How does a binder grip a surface made of loops, where oily side chains lie among charges and exposed backbone? It has to cover the nonpolar groups without depriving the polar ones of partners. That is the problem posed by this site on threonine synthase from Bacteroidota, and the binder facing it is a 126-residue nanobody.

Target sequence: MGHKKVCLECKKAYSIYGRDITEEINLTCPQCGAKGILMPYRFRPPKKDDLKNWNLTMYLIENGFFYQHIYENHQYVNYPSNMDEAKIFVAKFRSQAFKIKD

Starting nanobody: QVQLQESGGGLVQPGSSLRLSCAASGFNLDDDYMHWVRQAPGKGPEWVSIIFPGDDEINYATSVKGRFSISRDNPSKTLYLQMNSLRPEDSAVYYCARNEGFMLSLSEFLENLHYRGQGTQVTVSS

Predicted complex (target, then binder):
Amino acid sequence: MGHKKVCLECKKAYSIYGRDITEEINLTCPQCGAKGILMPYRFRPPKKDDLKNWNLTMYLIENGFFYQHIYENHQYVNYPSNMDEAKIFVAKFRSQAFKIKD
Amino acid sequence: QVQLQESGGGLVQPGSSLRLSCAASGFNLDDDYMHWVRQAPGKGPEWVSIIFPGDDEINYATSVKGRFSISRDNPSKTLYLQMNSLRPEDSAVYYCARNEGFMLSLSEFLENLHYRGQGTQVTVSS
Repeated sequence: MGHKKVCLECKKAYSIYGRDITEEINLTCPQCGAKGILMPYRFRPPKKDDLKNWNLTMYLIENGFFYQHIYENHQYVNYPSNMDEAKIFVAKFRSQAFKIKD
Repeated sequence: QVQLQESGGGLVQPGSSLRLSCAASGFNLDDDYMHWVRQAPGKGPEWVSIIFPGDDEINYATSVKGRFSISRDNPSKTLYLQMNSLRPEDSAVYYCARNEGFMLSLSEFLENLHYRGQGTQVTVSS
């Protein structure tokens, strides 16, 4: 199990090959050259052909939910498993979302 | 509650060694990307080192490579920075920093250190 970066342009996860985070290539999408996003170690990307779960994952990420811990009543909240749950989750926990700069 | 507290800084002569400690609570050290960052007066923050969760892979800024060593003791929830062959240009406030994930660039991470301690001062002068 390795470390992952996500490319928002390609909507794919890639393994991080190098550990030198000062080298831009190690955080760059190998397909399109856009900046990748380092994901939490616990992030487990959907399988490549699992389009339904990739749409779910990208919806969460695009709304500022990078699989960081989300809290309700001092307890961790599980991430949603489908789009209907994800829409409710995003609305409910908006204050804990990270901002993505333009 | 995530908390980080650095210690072990001081005033030393060039060529000396220091070991910095970072006491962590509220999370497991081996679940997150842990860094040392430093900031000298009148300068922006400078990244020093990272230790990766899981595989414990390590990297250093070129300015400290070969002289500094990061390590982690998960049972005691403590991160260390062993600093050898200290130079005047190493003088700074040193912070340990937690990155849970979500890093677009090293620059953005350094501008938005959401999880860091209060820092410990290291001063290297003759």

All structures and outcomes here come from comparing computer predictions, not from measurement. Residues are numbered sequentially along each chain, without an antibody numbering scheme. Each design modifies the best one so far, called the incumbent.

## Design 1

In the binder's CDR1, Asp31 grazes target Tyr41 and Arg42. Binder Tyr33 lies against target His3, Leu38 and Pro40, and hydrogen-bonds to His3 and the Met39 backbone. What does D31E/Y33R do?

Result: The modelled interface improves, and this becomes the incumbent. Glu31 hydrogen-bonds to target Tyr76, while Arg33 keeps the Leu38 contact and the Met39 bond. Longer, flexible side chains may reach polar partners more easily, but neither change can be credited alone.

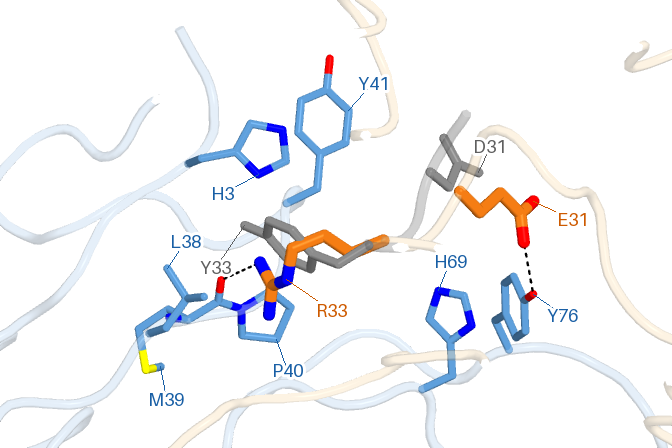
D31E/Y33R near target His3, Leu38, Met39 and Tyr76, with old side chains gray, new ones orange and target residues blue. Each close-up shows one of several predicted models, with close polar atoms joined by dashes; the discussion ignores those that don't recur across predictions.

## Design 2

Binder Arg33 holds target Leu38 and Met39, Gly54 skims target Tyr41, Asp55 has no stable partner, and Leu106 rests on target Glu23. How does R33H/G54H/D55E/L106I fare?

Result: Computed binding drops sharply. The nanobody cannot be placed reliably on the target, so there are no contacts to show which change is responsible.

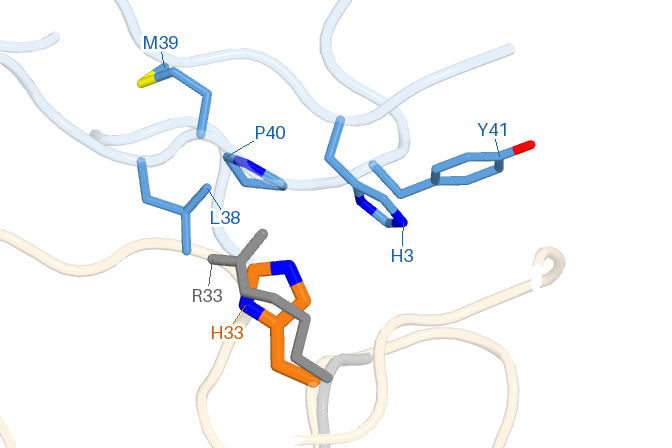
R33H beside target His3, Leu38 and Met39.

## Design 3

In CDR3, Phe102 contacts target Ile37, Phe66 and Phe98, while Met103 meets target Leu38 through packing and a backbone-to-backbone hydrogen bond. Binder Glu108 brushes target Lys35, and binder His114 has no consistent contact. What follows from F102P/M103L/E108Y/H114E?

Result: The set is predicted to strengthen binding and is carried forward. Pro102 retains target Phe66 and Phe98, and Leu103 keeps both links to Leu38. Tyr108 bonds to the target's Lys99 backbone, Glu114 grazes Phe98, and binder Glu100 gains a salt bridge to target Arg42. Proline restricts the backbone and may steady the loop, though its effect is not isolated.

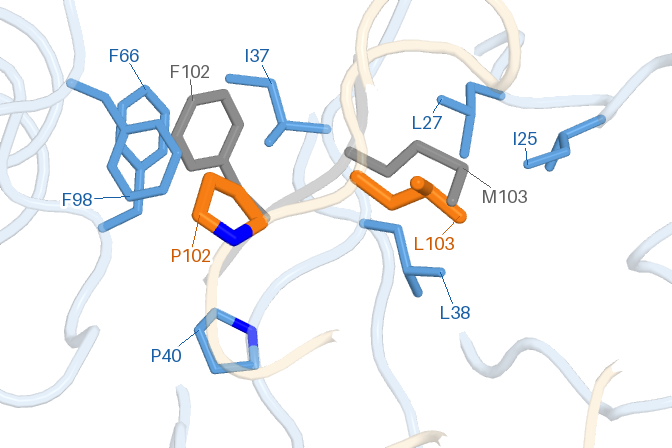
F102P/M103L among target Ile37, Leu38, Phe66 and Phe98.

## Design 4

Glu57 in CDR2 touches target Tyr17, bonds to the Gly18 backbone and forms a salt bridge with Arg19. What happens with the nonpolar replacement E57L?

Result: This is expected to be a weaker binder. Leu57 merely rests on Gly18, and binder Trp47 and Ile50 lose target Ile21. Leucine can neither accept a side-chain hydrogen bond nor pair with a charge, which probably matters beside this loop.

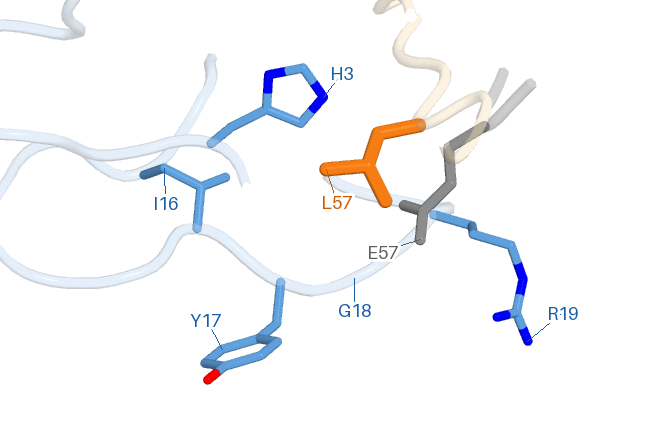
E57L next to target Tyr17, Gly18 and Arg19.

## Design 5

In CDR3, Ser105 only just reaches target Lys35, and Glu114 only just reaches target Phe98. What do the two rings of S105Y/E114Y bring?

Result: The modelled interface deteriorates greatly. Tyr105 now lies against Lys35 and Tyr114 against Phe98, so the contacts do not explain the decline.

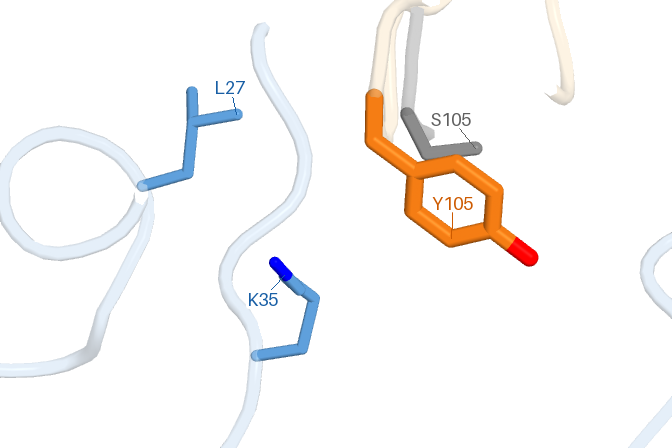
S105Y with target Leu27 and Lys35.

## Design 6

Phe52 in CDR2 nestles among target His3, Ile16, Tyr17, Gly18 and Ile21. How does the site respond to F52K?

Result: The change is predicted to be very harmful. Lys52 finds no lasting partner, and neighbouring Pro53 loses target His3. A flexible, charged chain seems a poor substitute for a flat, nonpolar ring here.

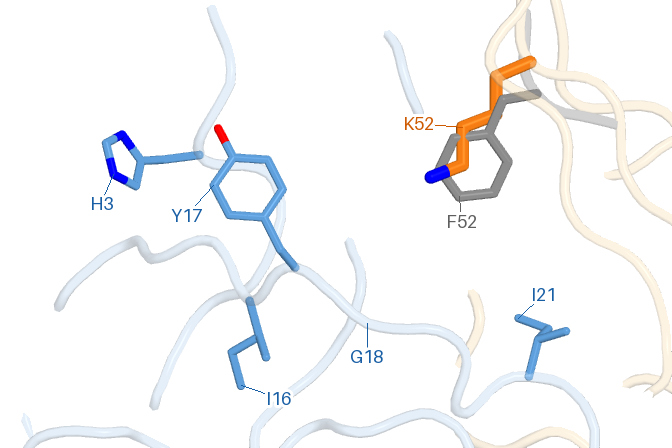
F52K facing target His3, Ile16, Tyr17 and Ile21.

## Design 7

Binder Arg33 contacts target His3 and Leu38 and hydrogen-bonds to His3 and the Met39 backbone. Binder Leu103 also holds Leu38. Where does R33L/L103Y lead?

Result: Computed binding goes down steeply. Tyr103 keeps Leu38 and adds target Ile25 and Leu27, but Leu33 hardly reaches Leu38 and makes neither hydrogen bond. Binder Trp47 and Ile50 also lose target Ile21. Lost polarity at 33, added bulk at 103, or both could be responsible.

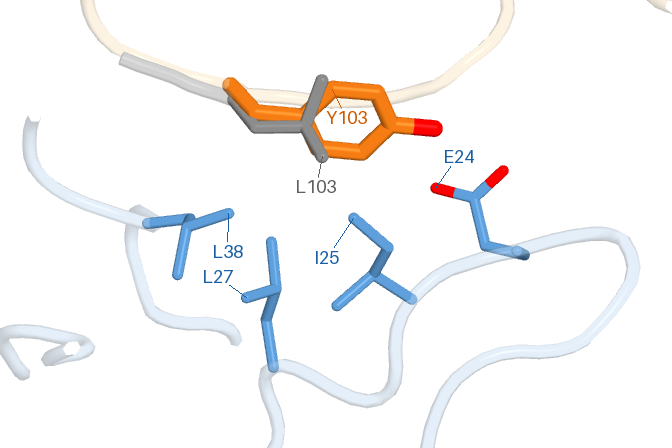
L103Y near target Ile25, Leu27 and Leu38.

## Design 8

Binder Arg33 bonds to target His3 and Met39, while Asn59 in CDR2 bonds to the backbone of target Gly18, Arg19 and Ile21. What is the effect of R33W/N59Y?

Result: The pair is predicted to weaken binding. The nanobody shifts, with Trp33 on target Leu38, Met39 and Pro40, and Tyr59 on target Ile25. The new packing apparently does not repay the lost hydrogen bonds.

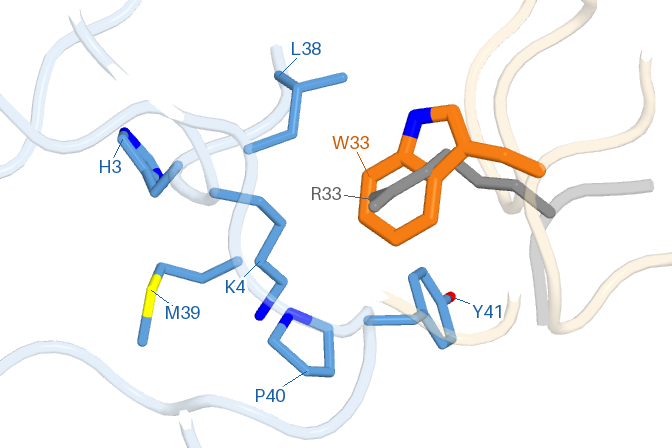
R33W alongside target His3, Leu38, Met39 and Pro40.

## Design 9

In CDR3, Pro102 sits on target Phe66 and Phe98, Leu103 on target Leu38 and Leu106 on target Glu23, while Glu114 skims Phe98. What comes of P102F/L103M/L106I/E114G?

Result: A much weaker binder is expected. Phe102 adds target Ile37 and Pro40, Met103 adds Ile25, Ile106 moves to Glu24 and Ile25, and Gly114 has no stable partner. Elsewhere, contacts with target Arg19 and Ile21 disappear, so the gains in CDR3 may come at the expense of that loop.

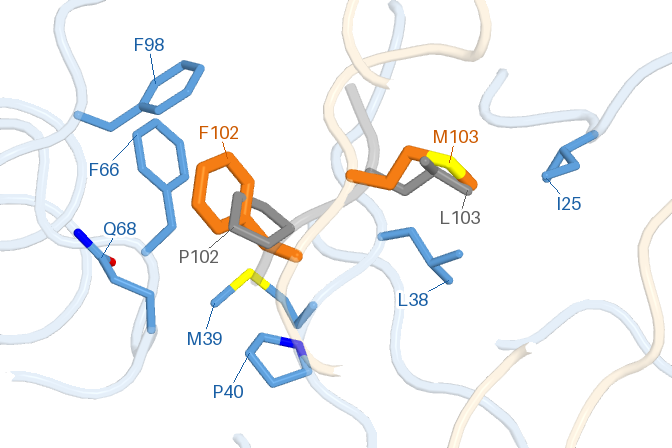
P102F/L103M among target Ile25, Leu38, Pro40, Phe66 and Phe98.

## Design 10

Ile50 in CDR2 leans on target Ile21, and Leu106 in CDR3 on target Glu23. How does I50Y/L106M compare?

Result: The modelled interface deteriorates. Tyr50 meets target Ile25 instead, and Met106 only brushes Glu23 and Glu24. Binder Trp47 loses Ile21 too, which suggests that the pair disturbs the fit around that residue.

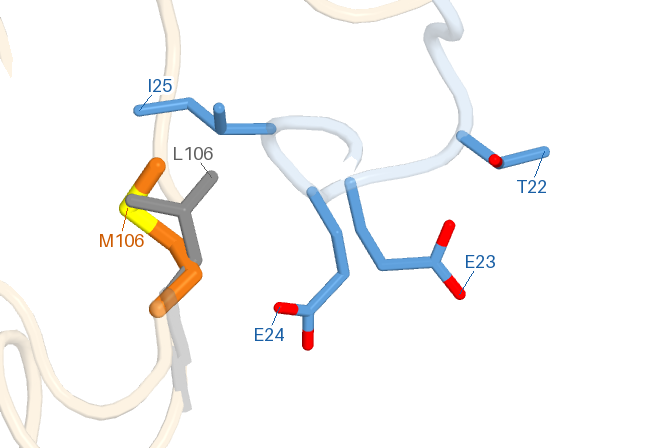
L106M beside target Thr22, Glu23, Glu24 and Ile25.

## Design 11

Binder Pro102 covers target Phe66 and Phe98, and Leu103 holds target Leu38. What if P102F/L103M restores the starting residues with nothing else changed?

Result: Computed binding goes down. Local contacts persist and Phe102 adds target Ile37, but binder Glu100 loses its salt bridge to target Arg42. Proline and leucine therefore help as a pair, perhaps by positioning CDR3. The larger fall in design 9 points to a further cost from L106I/E114G.

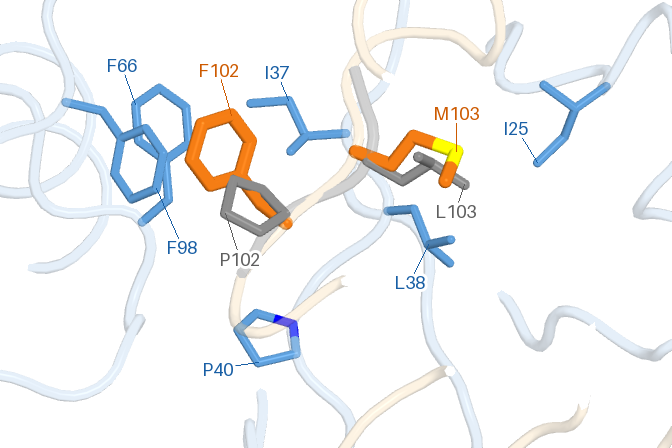
P102F/L103M with target Ile37, Leu38, Phe66 and Phe98.

## Design 12

Binder Glu57 engages target Tyr17, Gly18 and Arg19, while Gly101 in CDR3 lightly touches target Pro40, Gln68 and Phe98. What does E57A/G101I do?

Result: It is predicted to weaken binding severely, and no trustworthy arrangement of the complex emerges. Alanine removes a charge and isoleucine may crowd CDR3, but both explanations are conjecture.

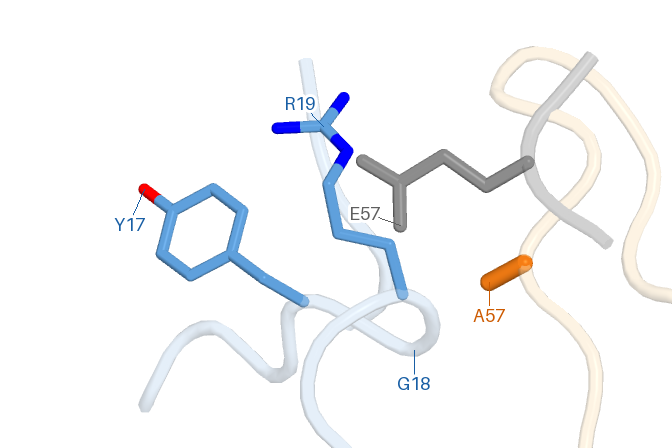
E57A by target Tyr17, Gly18 and Arg19.

## Design 13

Asp32 in CDR1 forms a salt bridge with target Arg42, and binder Phe52 lies among target His3, Ile16, Tyr17, Gly18 and Ile21. How does D32E/F52T turn out?

Result: The modelled interface deteriorates markedly. Glu32 preserves the bridge, but Thr52 holds nothing steadily, and the nanobody slides from target Ile21 toward Ile25. Given design 6, the missing ring is the likelier cause.

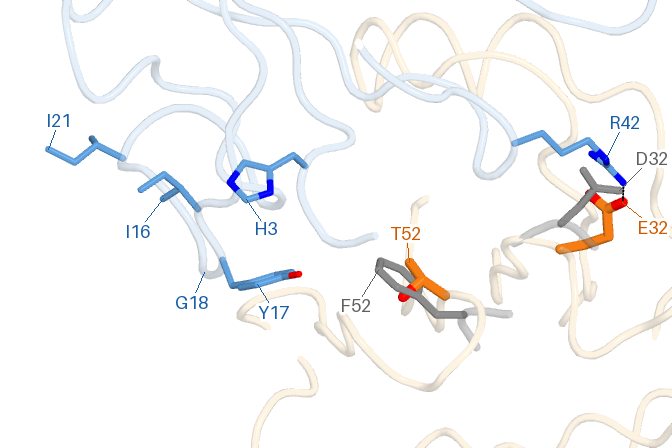
D32E/F52T with target His3, Ile16, Ile21 and Arg42.

## Design 14

Binder Arg33 engages target His3, Leu38 and Met39, and binder Leu106 touches target Glu23. What should we expect of R33F/L106I?

Result: These changes are predicted to be harmful. Phe33 keeps only Leu38, and Ile106 moves to target Glu24 and Ile25. The nanobody shifts, losing the bridge from its Asp32 to target Arg42. Phenylalanine's lack of a side-chain hydrogen-bond donor may contribute.

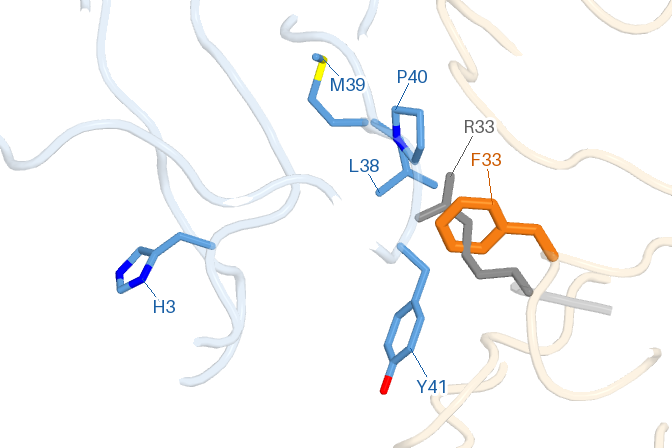
R33F near target His3, Leu38 and Met39.

## Design 15

Binder Arg33 lies against target His3 and Leu38, bonding to His3 and the Met39 backbone. What does R33W do by itself?

Result: Computed binding falls. Trp33 spreads over Leu38, Met39 and Pro40 but makes neither hydrogen bond, and binder Glu100 loses its bridge to target Arg42. Arginine probably reaches polar partners that a rigid ring of this shape cannot.

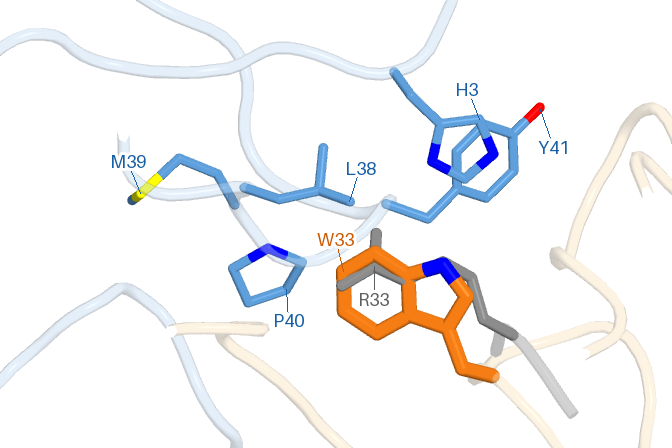
R33W against target Leu38, Met39 and Pro40.

## Design 16

Ile58 in CDR2 makes only glancing contact with target Gly18. What happens with I58K?

Result: This is expected to be a stronger binder, and it becomes the incumbent. Lys58 has no regular target contact. Elsewhere, binder Leu104 gains target Phe66 and Phe98, while Asn59 gains packing against target Arg19 and loses its bond to Ile21. The benefit appears indirect, and the contacts do not reveal how it arises.

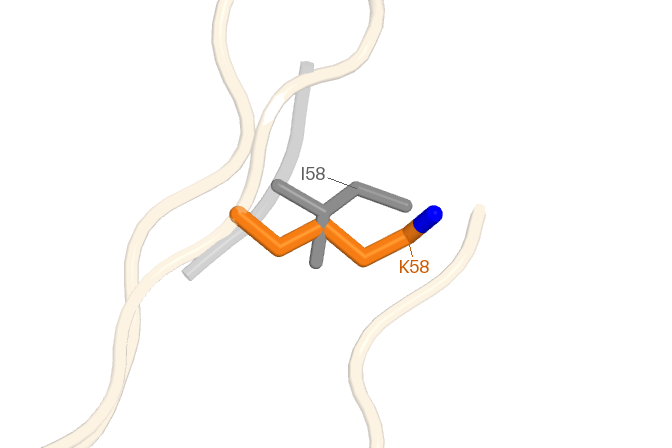
I58K, with no target residue near enough to draw.

## Design 17

Binder Glu31 grazes target Tyr41, and Arg33 holds target Leu38 and Met39. In CDR3, Pro102 covers target Pro40, Phe66 and Phe98, and Leu103 meets target Ile21 and Leu38. How does the reversion E31D/R33Y/P102F/L103M fare?

Result: It is predicted to weaken binding greatly. Asp31 bridges to target Arg42, Tyr33 bonds to His3 and Met39, and Phe102 and Met103 both bond to the Leu38 backbone. However, binder Trp47, Phe52 and Leu104 lose target Ile21, Ile16 and Phe66, respectively. That lost packing may outweigh the polar gains.

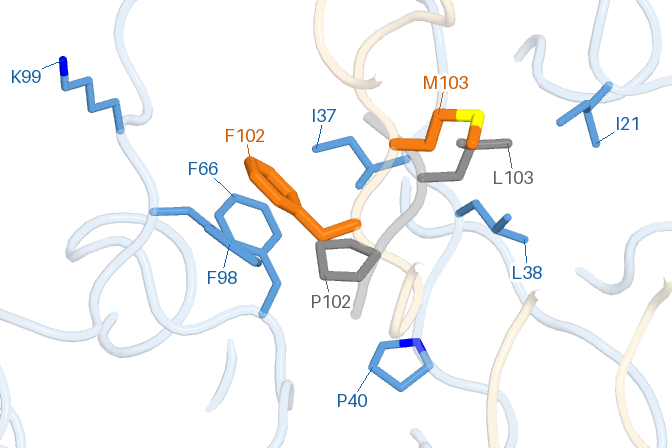
P102F/L103M amid target Ile21, Leu38, Pro40, Phe66 and Phe98.

## Design 18

Binder Phe52 now rests on target His3, Ile16 and Arg19. What difference does the added hydroxyl of F52Y make?

Result: Computed binding goes down. Tyr52 keeps His3 and Ile16 but loses Arg19, and binder Asn59 loses its bond to the Arg19 backbone. The hydroxyl may unsettle this loop, although keeping a ring costs less than lysine does.

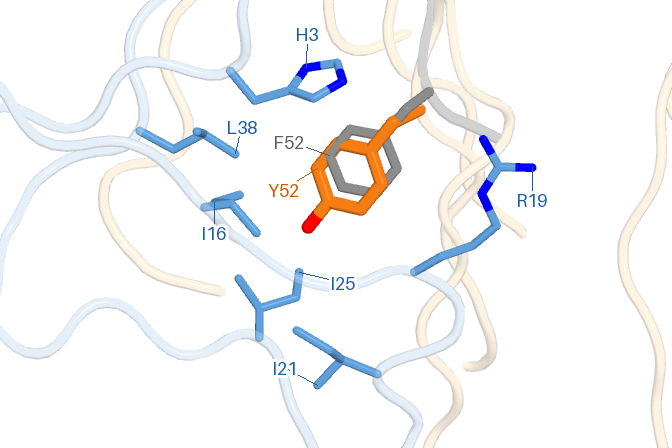
F52Y beside target His3, Ile16 and Arg19.

## What the predictions favor

The best overall is design 16, which carries D31E/Y33R/I58K/F102P/M103L/E108Y/H114E. It is predicted to bind far more strongly than the starting nanobody, with moderate confidence in the modelled interface.

Final sequence: QVQLQESGGGLVQPGSSLRLSCAASGFNLDEDRMHWVRQAPGKGPEWVSIIFPGDDEKNYATSVKGRFSISRDNPSKTLYLQMNSLRPEDSAVYYCARNEGPLLSLSYFLENLEYRGQGTQVTVSS

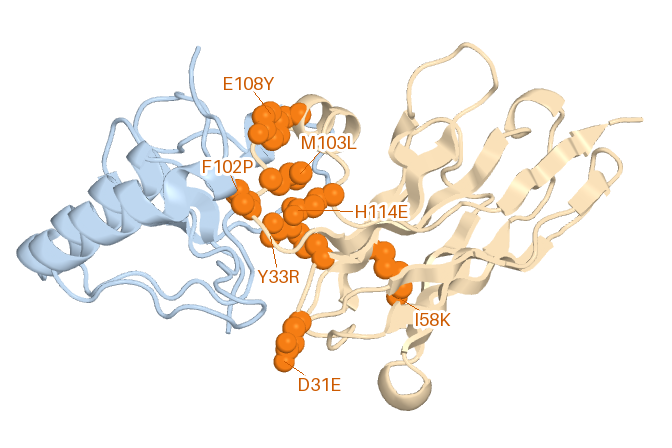
The whole final complex, with the target pale blue, the binder pale orange and side chains that differ from the start as orange spheres.

Around target His3 and the loop from Ile16 to Thr22, the predictions favor nonpolar packing edged with polar partners. On the binder, that means phenylalanine at 52, Trp47 and Ile50 against target Ile21, and Asp55, Glu57 and Asn59 around target Arg19. Single changes support Phe52 and Glu57, and also lysine over isoleucine at 58.

At binder position 33, the predictions favor arginine, which lies on target Leu38 and bonds to the Met39 backbone. Tyrosine makes that bond too, so the bond alone cannot explain the preference. In CDR3, they favor Pro102 and Leu103 together, with Leu104 alongside, covering target Ile37, Leu38, Phe66 and Phe98 while keeping the backbone bond to Leu38. Binder Glu100 adds a bond to the target's His69 backbone.

The changes to avoid are a charged or hydroxyl-bearing residue at 52, nonpolar replacements for the hydrogen-bonding side chains at 33 and 57, and those that trade target Ile21 for Ile25. At this site, extra contacts do not reliably bring stronger predicted binding.